# Shaping a nanobody against a DUF982 protein

The starting design is a nanobody that sits across a helix and the following loop of its target, a DUF982 domain-containing protein from Rhizobiaceae. All structures and binding effects described here are computed, not measured.

Target sequence: MSKWKTPVELTLDSTNHQTVHGPYAAAMLLMISWPTQNGKERERAERMCLKAVNERIDAADAREAFLSAIEEAGLTLESRGTDPLAA

Starting nanobody: EVQLVESGGGLVQPGGSLRLSCVGSGRTGNILYMGWYRQAPGQEPEFLARIGRSGNIQYADSVKGRFTISRDLAKSTVYLQMDYLKPEDTAVYYCNALLMSTVEQAWGQGTQVTVSS

Co-folded model of the target and the binder:
């Protein structure tokens, strides 16, 4: 099963943090737990993630689609790296 | 990779306005969203606003109605219009961007905003 080398970490609501390791888990979130139903990026991400599960496309392309769906939904992405403002 | 440069900070009296600009350069197609944070001395950083590739805009409650984020896609530039400024808005204002490839933030150098009579 395809996995992402770097998982995607997001917050679905103030207390619901998710670590998504690959396109299968992403597809499940998009279909079952997503806060929006009709977003174009959500629909595209669902299709791309399912294609990646079936190895029809590169898992990295599905990851980018998933990130775009997260941005479209206004969800918080947890980020890595040095942050000069770090709390 | 991606470089961010802020401008537009300065000294302004209470009730005044400032417009901050942040110009992105480099691999700007890798930007998922751009936005603004601020930090006053001895305080934790505060999220202010962001605008994403989809055009989705978010504001912190503390600045909603007073601050407006906008962008010029052709110039890879975001703006923060700040109206009705108060002494409490005094801080260093930072532009940031979330990079799609790594899910890491890129930061500008910061621009000082001082609201004082």
């Amino acid at each position: 099963m395809s996995k992402w080398k770097t998982p995607v970490e997001l917050t679905l609501d103030s207390t619901n943090h998710q670590t998504v390791h690959g396109p299968y888990a992403a597809a499940m979130l998009l279909m079952i737990s997503w806060p929006t139903q009709n977003g174009k990026e959500r629909e595209r991400a669902e299709r791309m993630c399912l294609k990646a599960v079936n190895e029809r496309i590169d898992a990295a392309d599905a990851r980018e689609a998933f990130l775009s769906a997260i941005e479209e939904a206004g969800l918080t992405l947890e980020s890595r790296g040095t942050d000069p403002l770090a709390a | 990779e991606v470089q961010l440069v802020e401008s537009g900070g300065g000294l302004v009296q209470p009730g005044g306005s400032l417009r901050l600009s942040c110009v992105g350069s480099g691999r700007t197609g890798n930007i998922l969203y751009m936005g603004w944070y601020r930090q006053a001395p001895g305080q934790e950083p505060e999220f202010l606003a962001r605008i994403g590739r989809s055009g989705n805009i978010q504001y912190a409650d503390s600045v909603k109605g007073r601050f407006t984020i906008s962008r010029d896609l052709a110039k890879s530039t975001v703006y923060l219009q700040m109206d009705y400024l108060k002494p409490e808005d005094t801080a260093v204002y930072y532009c940031n961007a979330l990079l799609m490839s790594t899910v890491e933030q890129a930061w500008g150098q910061g621009t000082q905003v001082t609201v004082s009579s």

Numbering runs sequentially along each chain, without an antibody scheme. The nanobody's three binding loops all reach the helix: Leu32 in CDR1 rests on target Leu67 and Glu71, Ser54 and Asn56 in CDR2 hydrogen-bond around target Glu71, and Met100 in CDR3 covers target Glu64 and Leu67. CDR3 continues along the target loop, whose far end meets the nanobody framework.

Each design makes one or more swaps in the parent sequence, meaning the best nanobody so far.

## What does p.Val103Thr do in CDR3?

Predicted affinity increases sharply. Valine lies against target Leu67 and Ser79 and shares a backbone hydrogen bond with target Arg80. Threonine retains only the Leu67 contact but adds a hydrogen bond to target Arg63. Elsewhere, the backbone of binder Arg53 gains a bond to target Glu71, while some packing on target Glu72 and Leu85 disappears.

Threonine has valine's branched shape with a hydroxyl replacing a methyl, which probably suits a site bordered by both a greasy and a charged residue. The swap is carried forward.

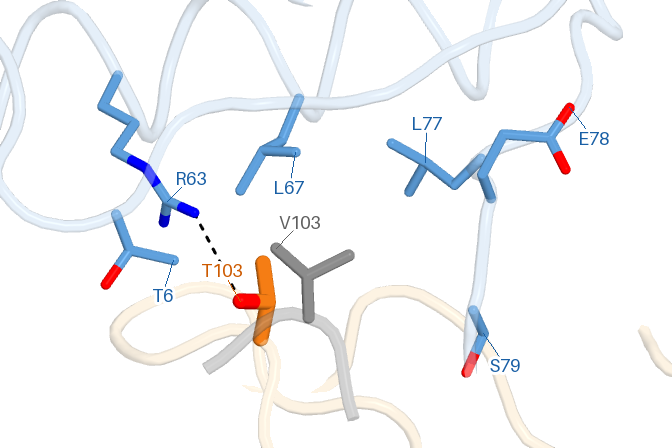
The p.Val103Thr swap near target Arg63, Leu67 and Ser79, with the old side chain gray, the new one orange and target residues blue. Here and below, any dashes link polar atoms that lie close in one sampled model; a bond that most other predictions lack is treated as absent in the text.

## How does p.Gly52Arg fare in CDR2?

The calculation strongly disfavors it. Glycine only grazes target Glu71, and with arginine the nanobody has no reliable placement. Pairing a positive charge with that glutamate sounds attractive, but there may be no room for a long side chain.

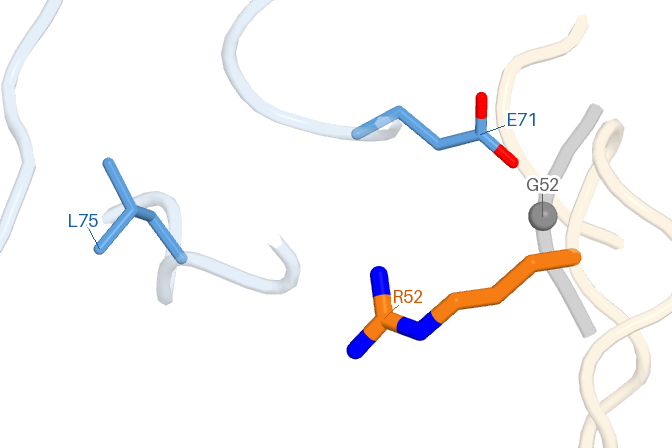
The p.Gly52Arg swap beside target Glu71 and Leu75.

## Does p.Met100Leu make a difference?

This design is predicted to bind more tightly and becomes the parent sequence. Leucine covers target Glu64 and Leu67 just as methionine does, while binder Gln105 picks up a hydrogen bond to the backbone of target Arg80. The unchanged local contacts explain little, though the less flexible leucine may help CDR3 settle.

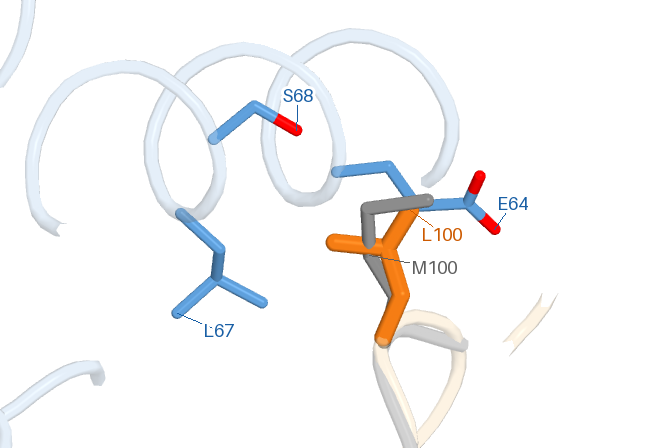
The p.Met100Leu swap against target Glu64, Leu67 and Ser68.

## What comes of p.Thr103Leu + p.Gln105Asn?

Predicted affinity decreases. Leucine still touches target Leu67, but its side chain cannot hydrogen-bond to Arg63. Asparagine, a carbon shorter than glutamine, exchanges bonds to target Ser79 and the Arg80 backbone for a bond to the Gly81 backbone. Either CDR3 change could be responsible, and neither is kept.

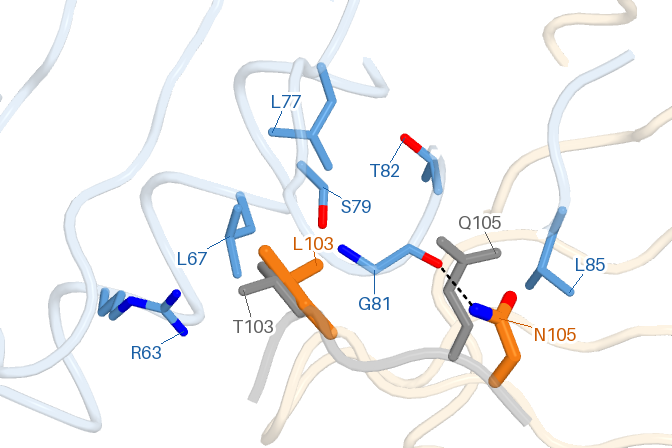
The p.Thr103Leu + p.Gln105Asn swaps with target Arg63, Leu67, Ser79 and Gly81.

## What happens with p.Arg50Gly?

The swap is heavily disfavored by the calculation. In the parent sequence, this CDR2 arginine donates a hydrogen bond to the backbone of target Leu77. Glycine has no side chain to span that gap, which may be why no dependable complex emerges.

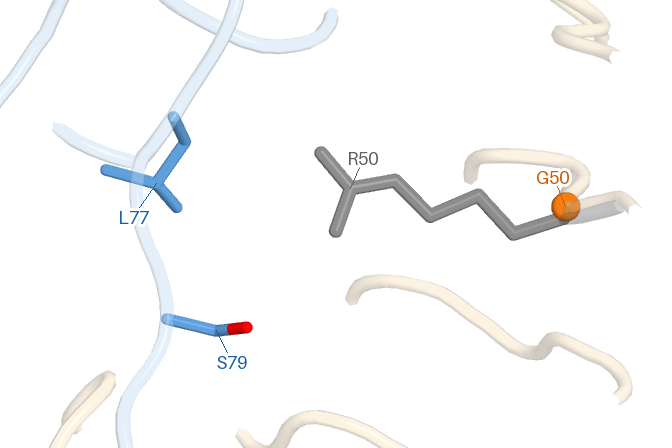
The p.Arg50Gly variant laid onto the parent's pose, near target Leu77 and Ser79.

## How does CDR3 respond to p.Leu98Pro?

Predicted affinity decreases steeply. Binder Leu98 makes a hydrophobic contact with target Leu77, whereas the proline design cannot be placed with confidence. Proline restricts the backbone and lacks an amide hydrogen, so it may distort the base of CDR3 as well as remove packing.

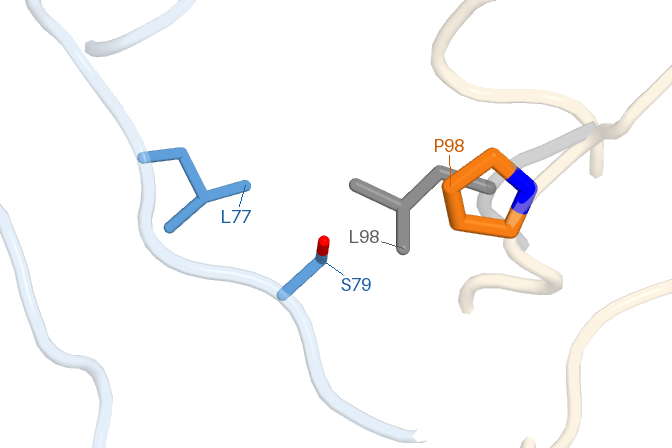
The p.Leu98Pro variant overlaid on the parent's pose, beside target Leu77 and Ser79.

## Where does p.Gly52Asn + p.Arg53Tyr lead?

The pair is predicted to bind far more weakly. Binder Gly52 sits at the edge of target Glu71, and the backbone of binder Arg53 bonds to that same glutamate. The new pose is uncertain. Crowding in this CDR2 turn is plausible, but the swaps' effects cannot be separated.

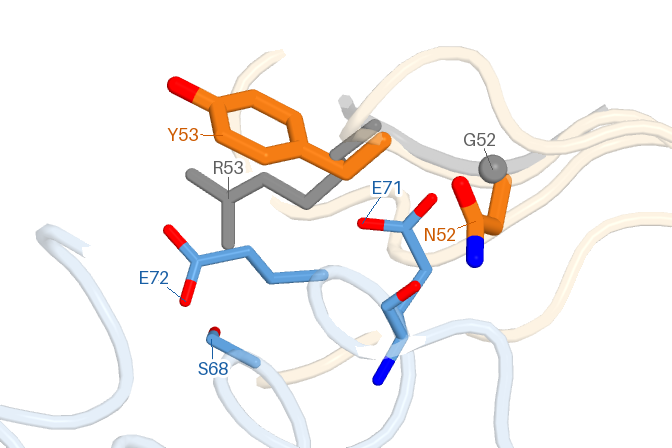
The p.Gly52Asn + p.Arg53Tyr variant laid onto the parent's pose, with target Ser68, Glu71 and Glu72.

## What about p.Ser54Thr + p.Leu100Phe?

This combination is strongly disfavored by the calculation. Binder Ser54 holds target Glu71 through both backbone and hydroxyl, while binder Leu100 lies on target Glu64 and Leu67. Both replacements add bulk facing the helix, though without a trustworthy pose a poor fit remains a guess.

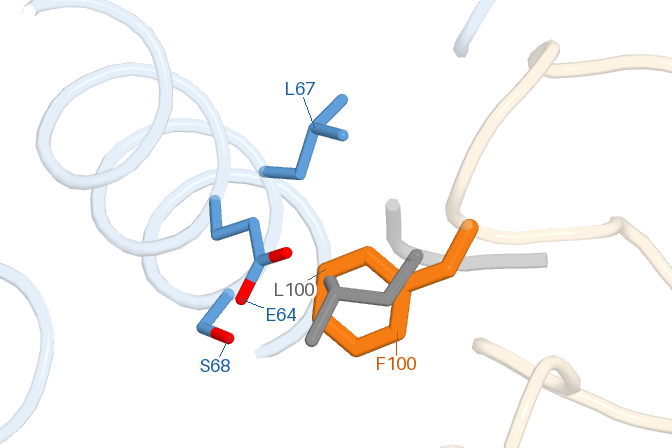
The p.Leu100Phe swap near target Glu64, Leu67 and Ser68.

## How does p.Arg50Thr + p.Gln105Ile compare?

Predicted affinity decreases greatly. Threonine loses arginine's bond to the target Leu77 backbone and merely brushes target Arg80. Isoleucine gives up glutamine's bonds to target Ser79 and Arg80 and finds no lasting partner. Together, the swaps appear to loosen the polar hold on the target loop.

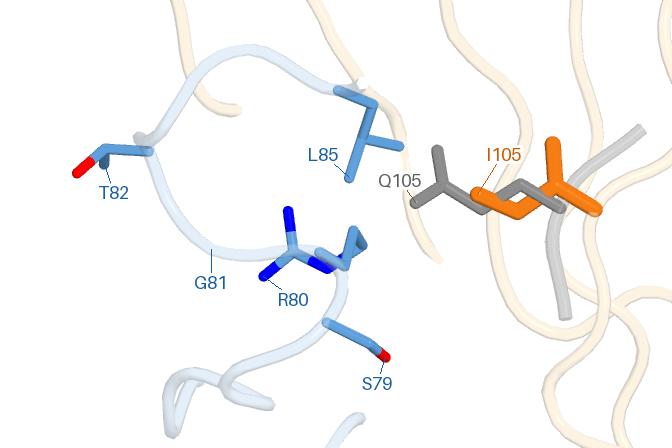
The p.Gln105Ile swap beside target Ser79, Arg80 and Thr82.

## What follows from p.Leu32Asn + p.Thr103Asp?

The design is predicted to bind much more weakly. Binder Leu32 and Thr103 both cover target Leu67, and also reach target Glu71 and Arg63, respectively. No convincing pose emerges after the swaps. Aspartate could in principle pair with that arginine, but surrounding a leucine with such polar groups is probably costly.

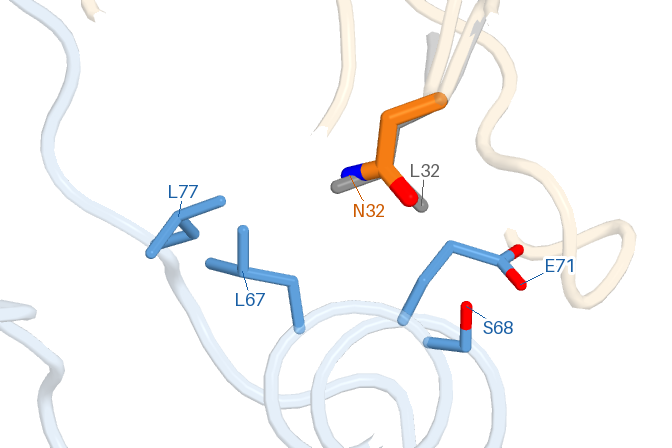
The p.Leu32Asn swap, with the variant overlaid on the parent's pose, near target Leu67 and Glu71.

## Does p.Tyr33Phe + p.Arg53Phe suit the interface?

The calculation disfavors it by a wide margin. Tyr33 in CDR1 leans on target Glu71, which also accepts the backbone bond from binder Arg53. The phenylalanines remove a hydroxyl and a positive charge near that acidic residue, a possible cause, but the resulting pose is too uncertain to interpret.

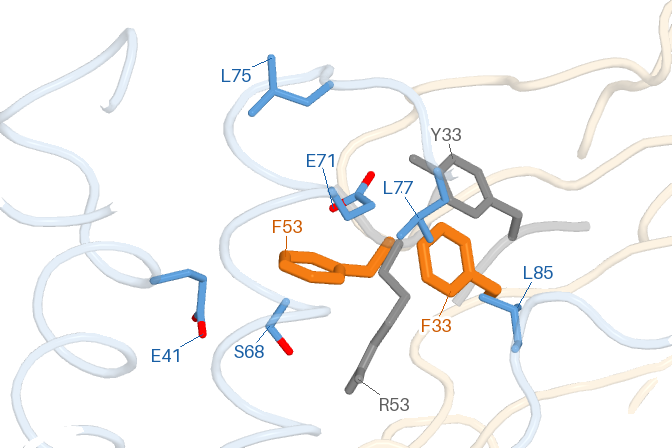
The p.Tyr33Phe + p.Arg53Phe swaps with target Glu41, Glu71 and Leu77.

## What is the effect of p.Leu100Met + p.Gln105Arg?

Predicted affinity decreases substantially. Methionine keeps the packing on target Glu64 and Leu67 and adds a backbone bond to target Arg63. Arginine still bonds to target Ser79 but lets go of the Arg80 backbone, and framework contacts move from target Thr82 and Pro84 toward Leu85.

Binder Tyr33 also gains a bond to the target Leu75 backbone, so new hydrogen bonds alone do not ensure a better prediction. Undoing the earlier leucine swap and rearranging the loop contacts may both contribute.

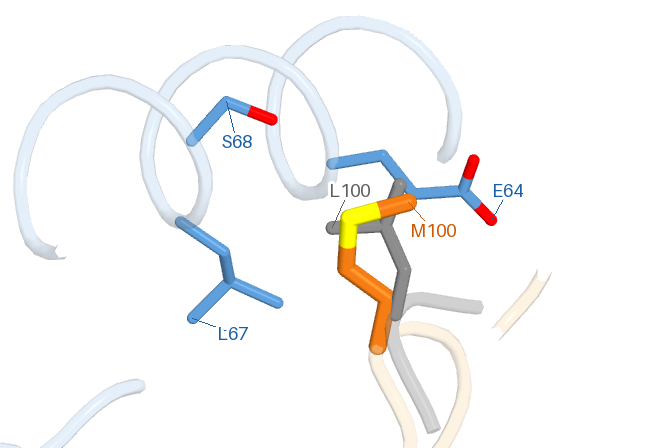
The p.Leu100Met swap against target Glu64, Leu67 and Ser68.

## What does p.Asn56Ile change in CDR2?

This nanobody is predicted to bind far more weakly. Asparagine bonds to the backbone of target Glu71 and Glu72 near the helix's end, whereas isoleucine only skims them and Gly74. Framework packing on target Pro84 also goes, along with the bond from binder Gln105 to target Arg80. Exposed carbonyls at a helix end likely prefer an amide to a hydrocarbon.

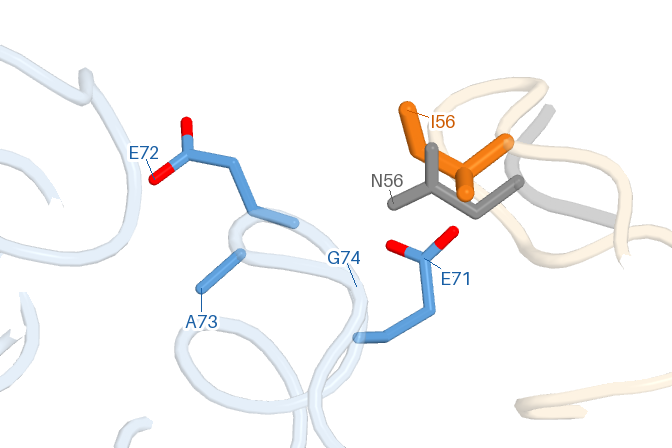
The p.Asn56Ile swap beside target Glu71, Glu72 and Gly74.

## How does p.Arg53Trp turn out?

It is strongly disfavored by the calculation. The backbone bond to target Glu71 survives, so local contacts do not explain the result. Farther away, binder Tyr94 and Trp107 lose touch with target Pro84 and Thr82, respectively. Arginine's charge may suit this acidic helix better than an aromatic ring, consistent with the tyrosine and phenylalanine designs.

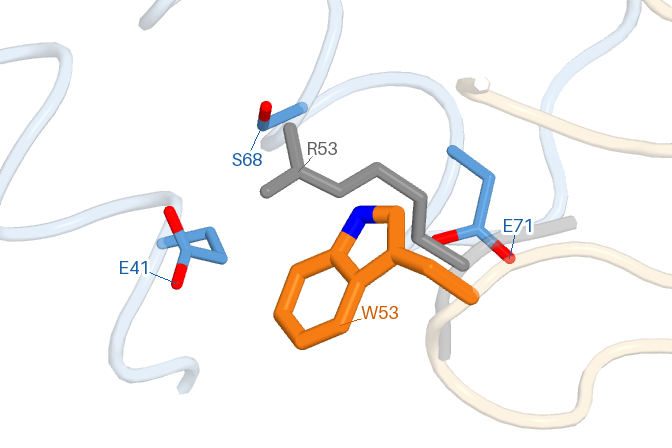
The p.Arg53Trp swap near target Glu41, Ser68 and Glu71.

## What happens with p.Gly55Asn + p.Asn56Trp?

Predicted affinity decreases sharply. Binder Gly55 hardly meets target Glu71, but binder Asn56 bonds to the helix backbone, and replacing both leaves no credible pose. Losing glycine's flexibility or exchanging the small amide for a large ring could each upset CDR2.

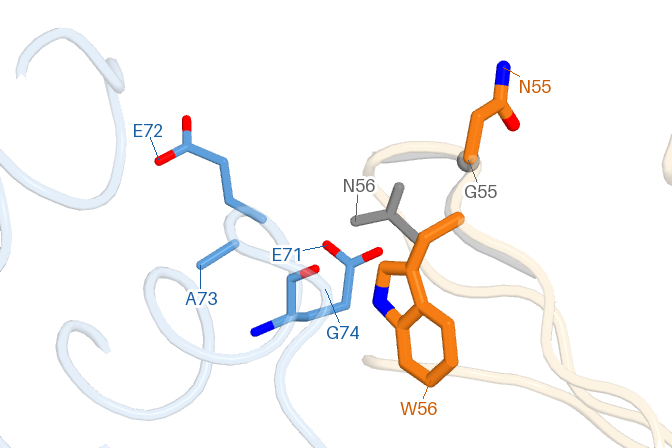
The p.Gly55Asn + p.Asn56Trp variant laid onto the parent's pose, by target Glu71 through Gly74.

## What does p.Gln105Ile do on its own?

Alone, it is predicted to bind much more weakly. The bonds to target Ser79 and Arg80 vanish, the pose shifts, and isoleucine settles against target Ala86 and Ala87. Framework contacts with target Thr82 and Pro84 are lost too. A hydrogen-bonding side chain here seems to help align the target loop.

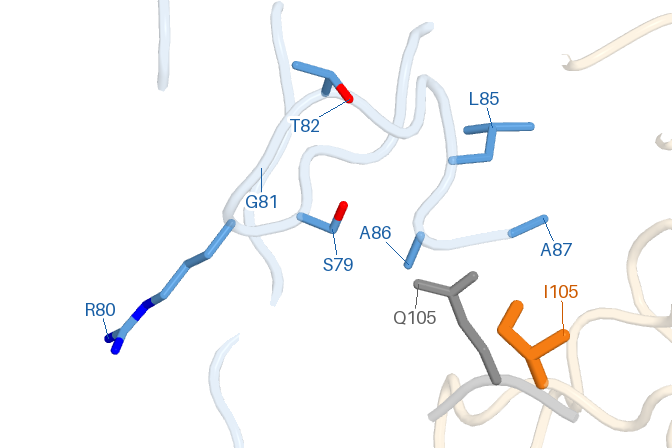
The p.Gln105Ile swap with target Ser79, Arg80, Ala86 and Ala87.

## How does p.Thr103Ser compare?

The calculation disfavors it. Serine preserves the hydrogen bond to target Arg63 but loses the packing on Leu67. Binder Gln105 also drops its bond to target Arg80, and binder Trp107 leaves target Thr82. Alongside the valine and leucine designs, this suggests that threonine's methyl and hydroxyl both matter.

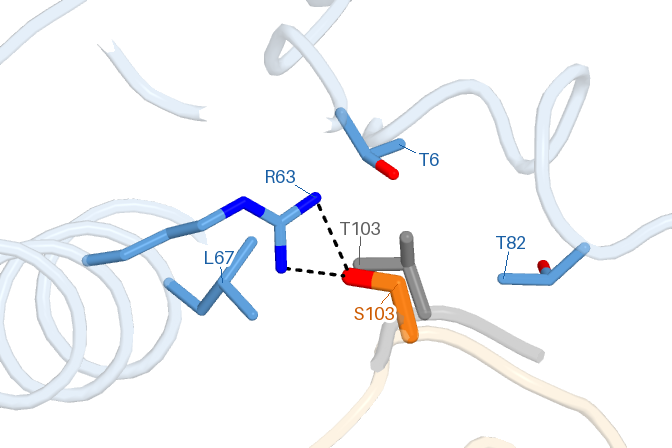
The p.Thr103Ser swap near target Arg63 and Leu67.

## How does CDR1 respond to p.Leu32Tyr + p.Tyr33His?

This design is predicted to bind far more weakly. In the parent sequence, binder Leu32 covers target Leu67 and Glu71, with binder Tyr33 also against that glutamate. Tyrosine may be too bulky for the first site, or histidine too small for the second, but there is no reliable pose to check.

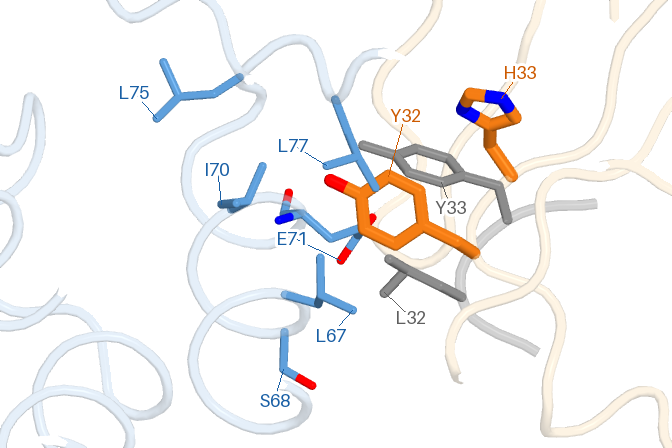
The p.Leu32Tyr + p.Tyr33His swaps near target Leu67, Glu71 and Leu77.

## What comes of p.Thr28Ile + p.Gln105His?

Predicted affinity increases, and both swaps are kept. Position 28 in CDR1 has no persistent target contact with either side chain. Histidine maintains glutamine's bonds to target Ser79 and the Arg80 backbone while also resting against Thr82. A ring that combines bonding and packing is an appealing explanation, but neither swap is tested alone.

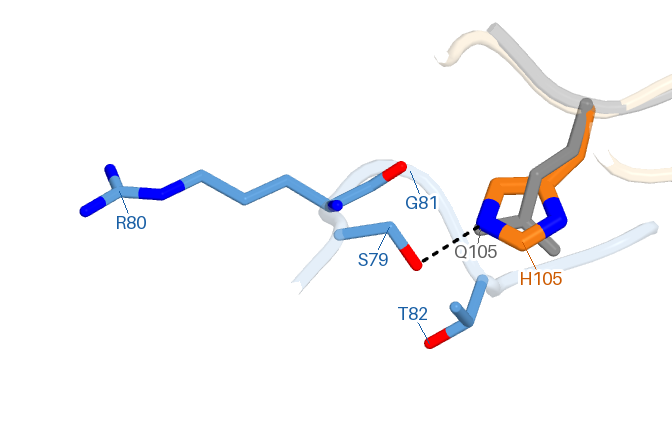
The p.Gln105His swap beside target Ser79, Arg80, Gly81 and Thr82.

## What does this target want from a binder?

The best design overall carries p.Thr28Ile + p.Met100Leu + p.Val103Thr + p.Gln105His. It has a confidently modelled interface and is predicted to bind far more tightly than the starting nanobody.

Final nanobody: EVQLVESGGGLVQPGGSLRLSCVGSGRIGNILYMGWYRQAPGQEPEFLARIGRSGNIQYADSVKGRFTISRDLAKSTVYLQMDYLKPEDTAVYYCNALLLSTTEHAWGQGTQVTVSS

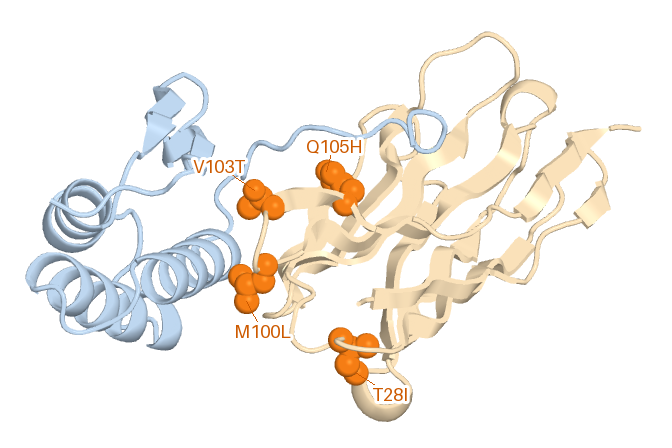
The final complex, with the target pale blue, the binder pale orange and side chains that differ from the start as orange spheres.

Along the target helix, the predictions favor medium-sized hydrophobic side chains, with binder Leu32 and Leu100 covering target Leu67. Binder position 103 does best with threonine, which both touches that leucine and bonds to target Arg63. Around target Glu71, they favor binder Tyr33 and a polar CDR2 turn: glycines at 52 and 55, arginine at 53, and the small hydrogen-bonding Ser54 and Asn56.

Along the target loop, the predictions favor the long reach of binder Arg50 and the hydrophobic packing of binder Leu98, both at target Leu77. Binder position 105 suits histidine or glutamine, which bond to both target Ser79 and the Arg80 backbone, while the framework rests on target Thr82 through Pro84.

The calculation argues against extra bulk in the CDR2 turn, a short side chain at binder position 50, proline at 98 and hydrocarbon in place of the hydrogen-bonding groups at 56 and 105. Aromatic rings at 32 and 100 also look best avoided, though that evidence comes only from paired swaps.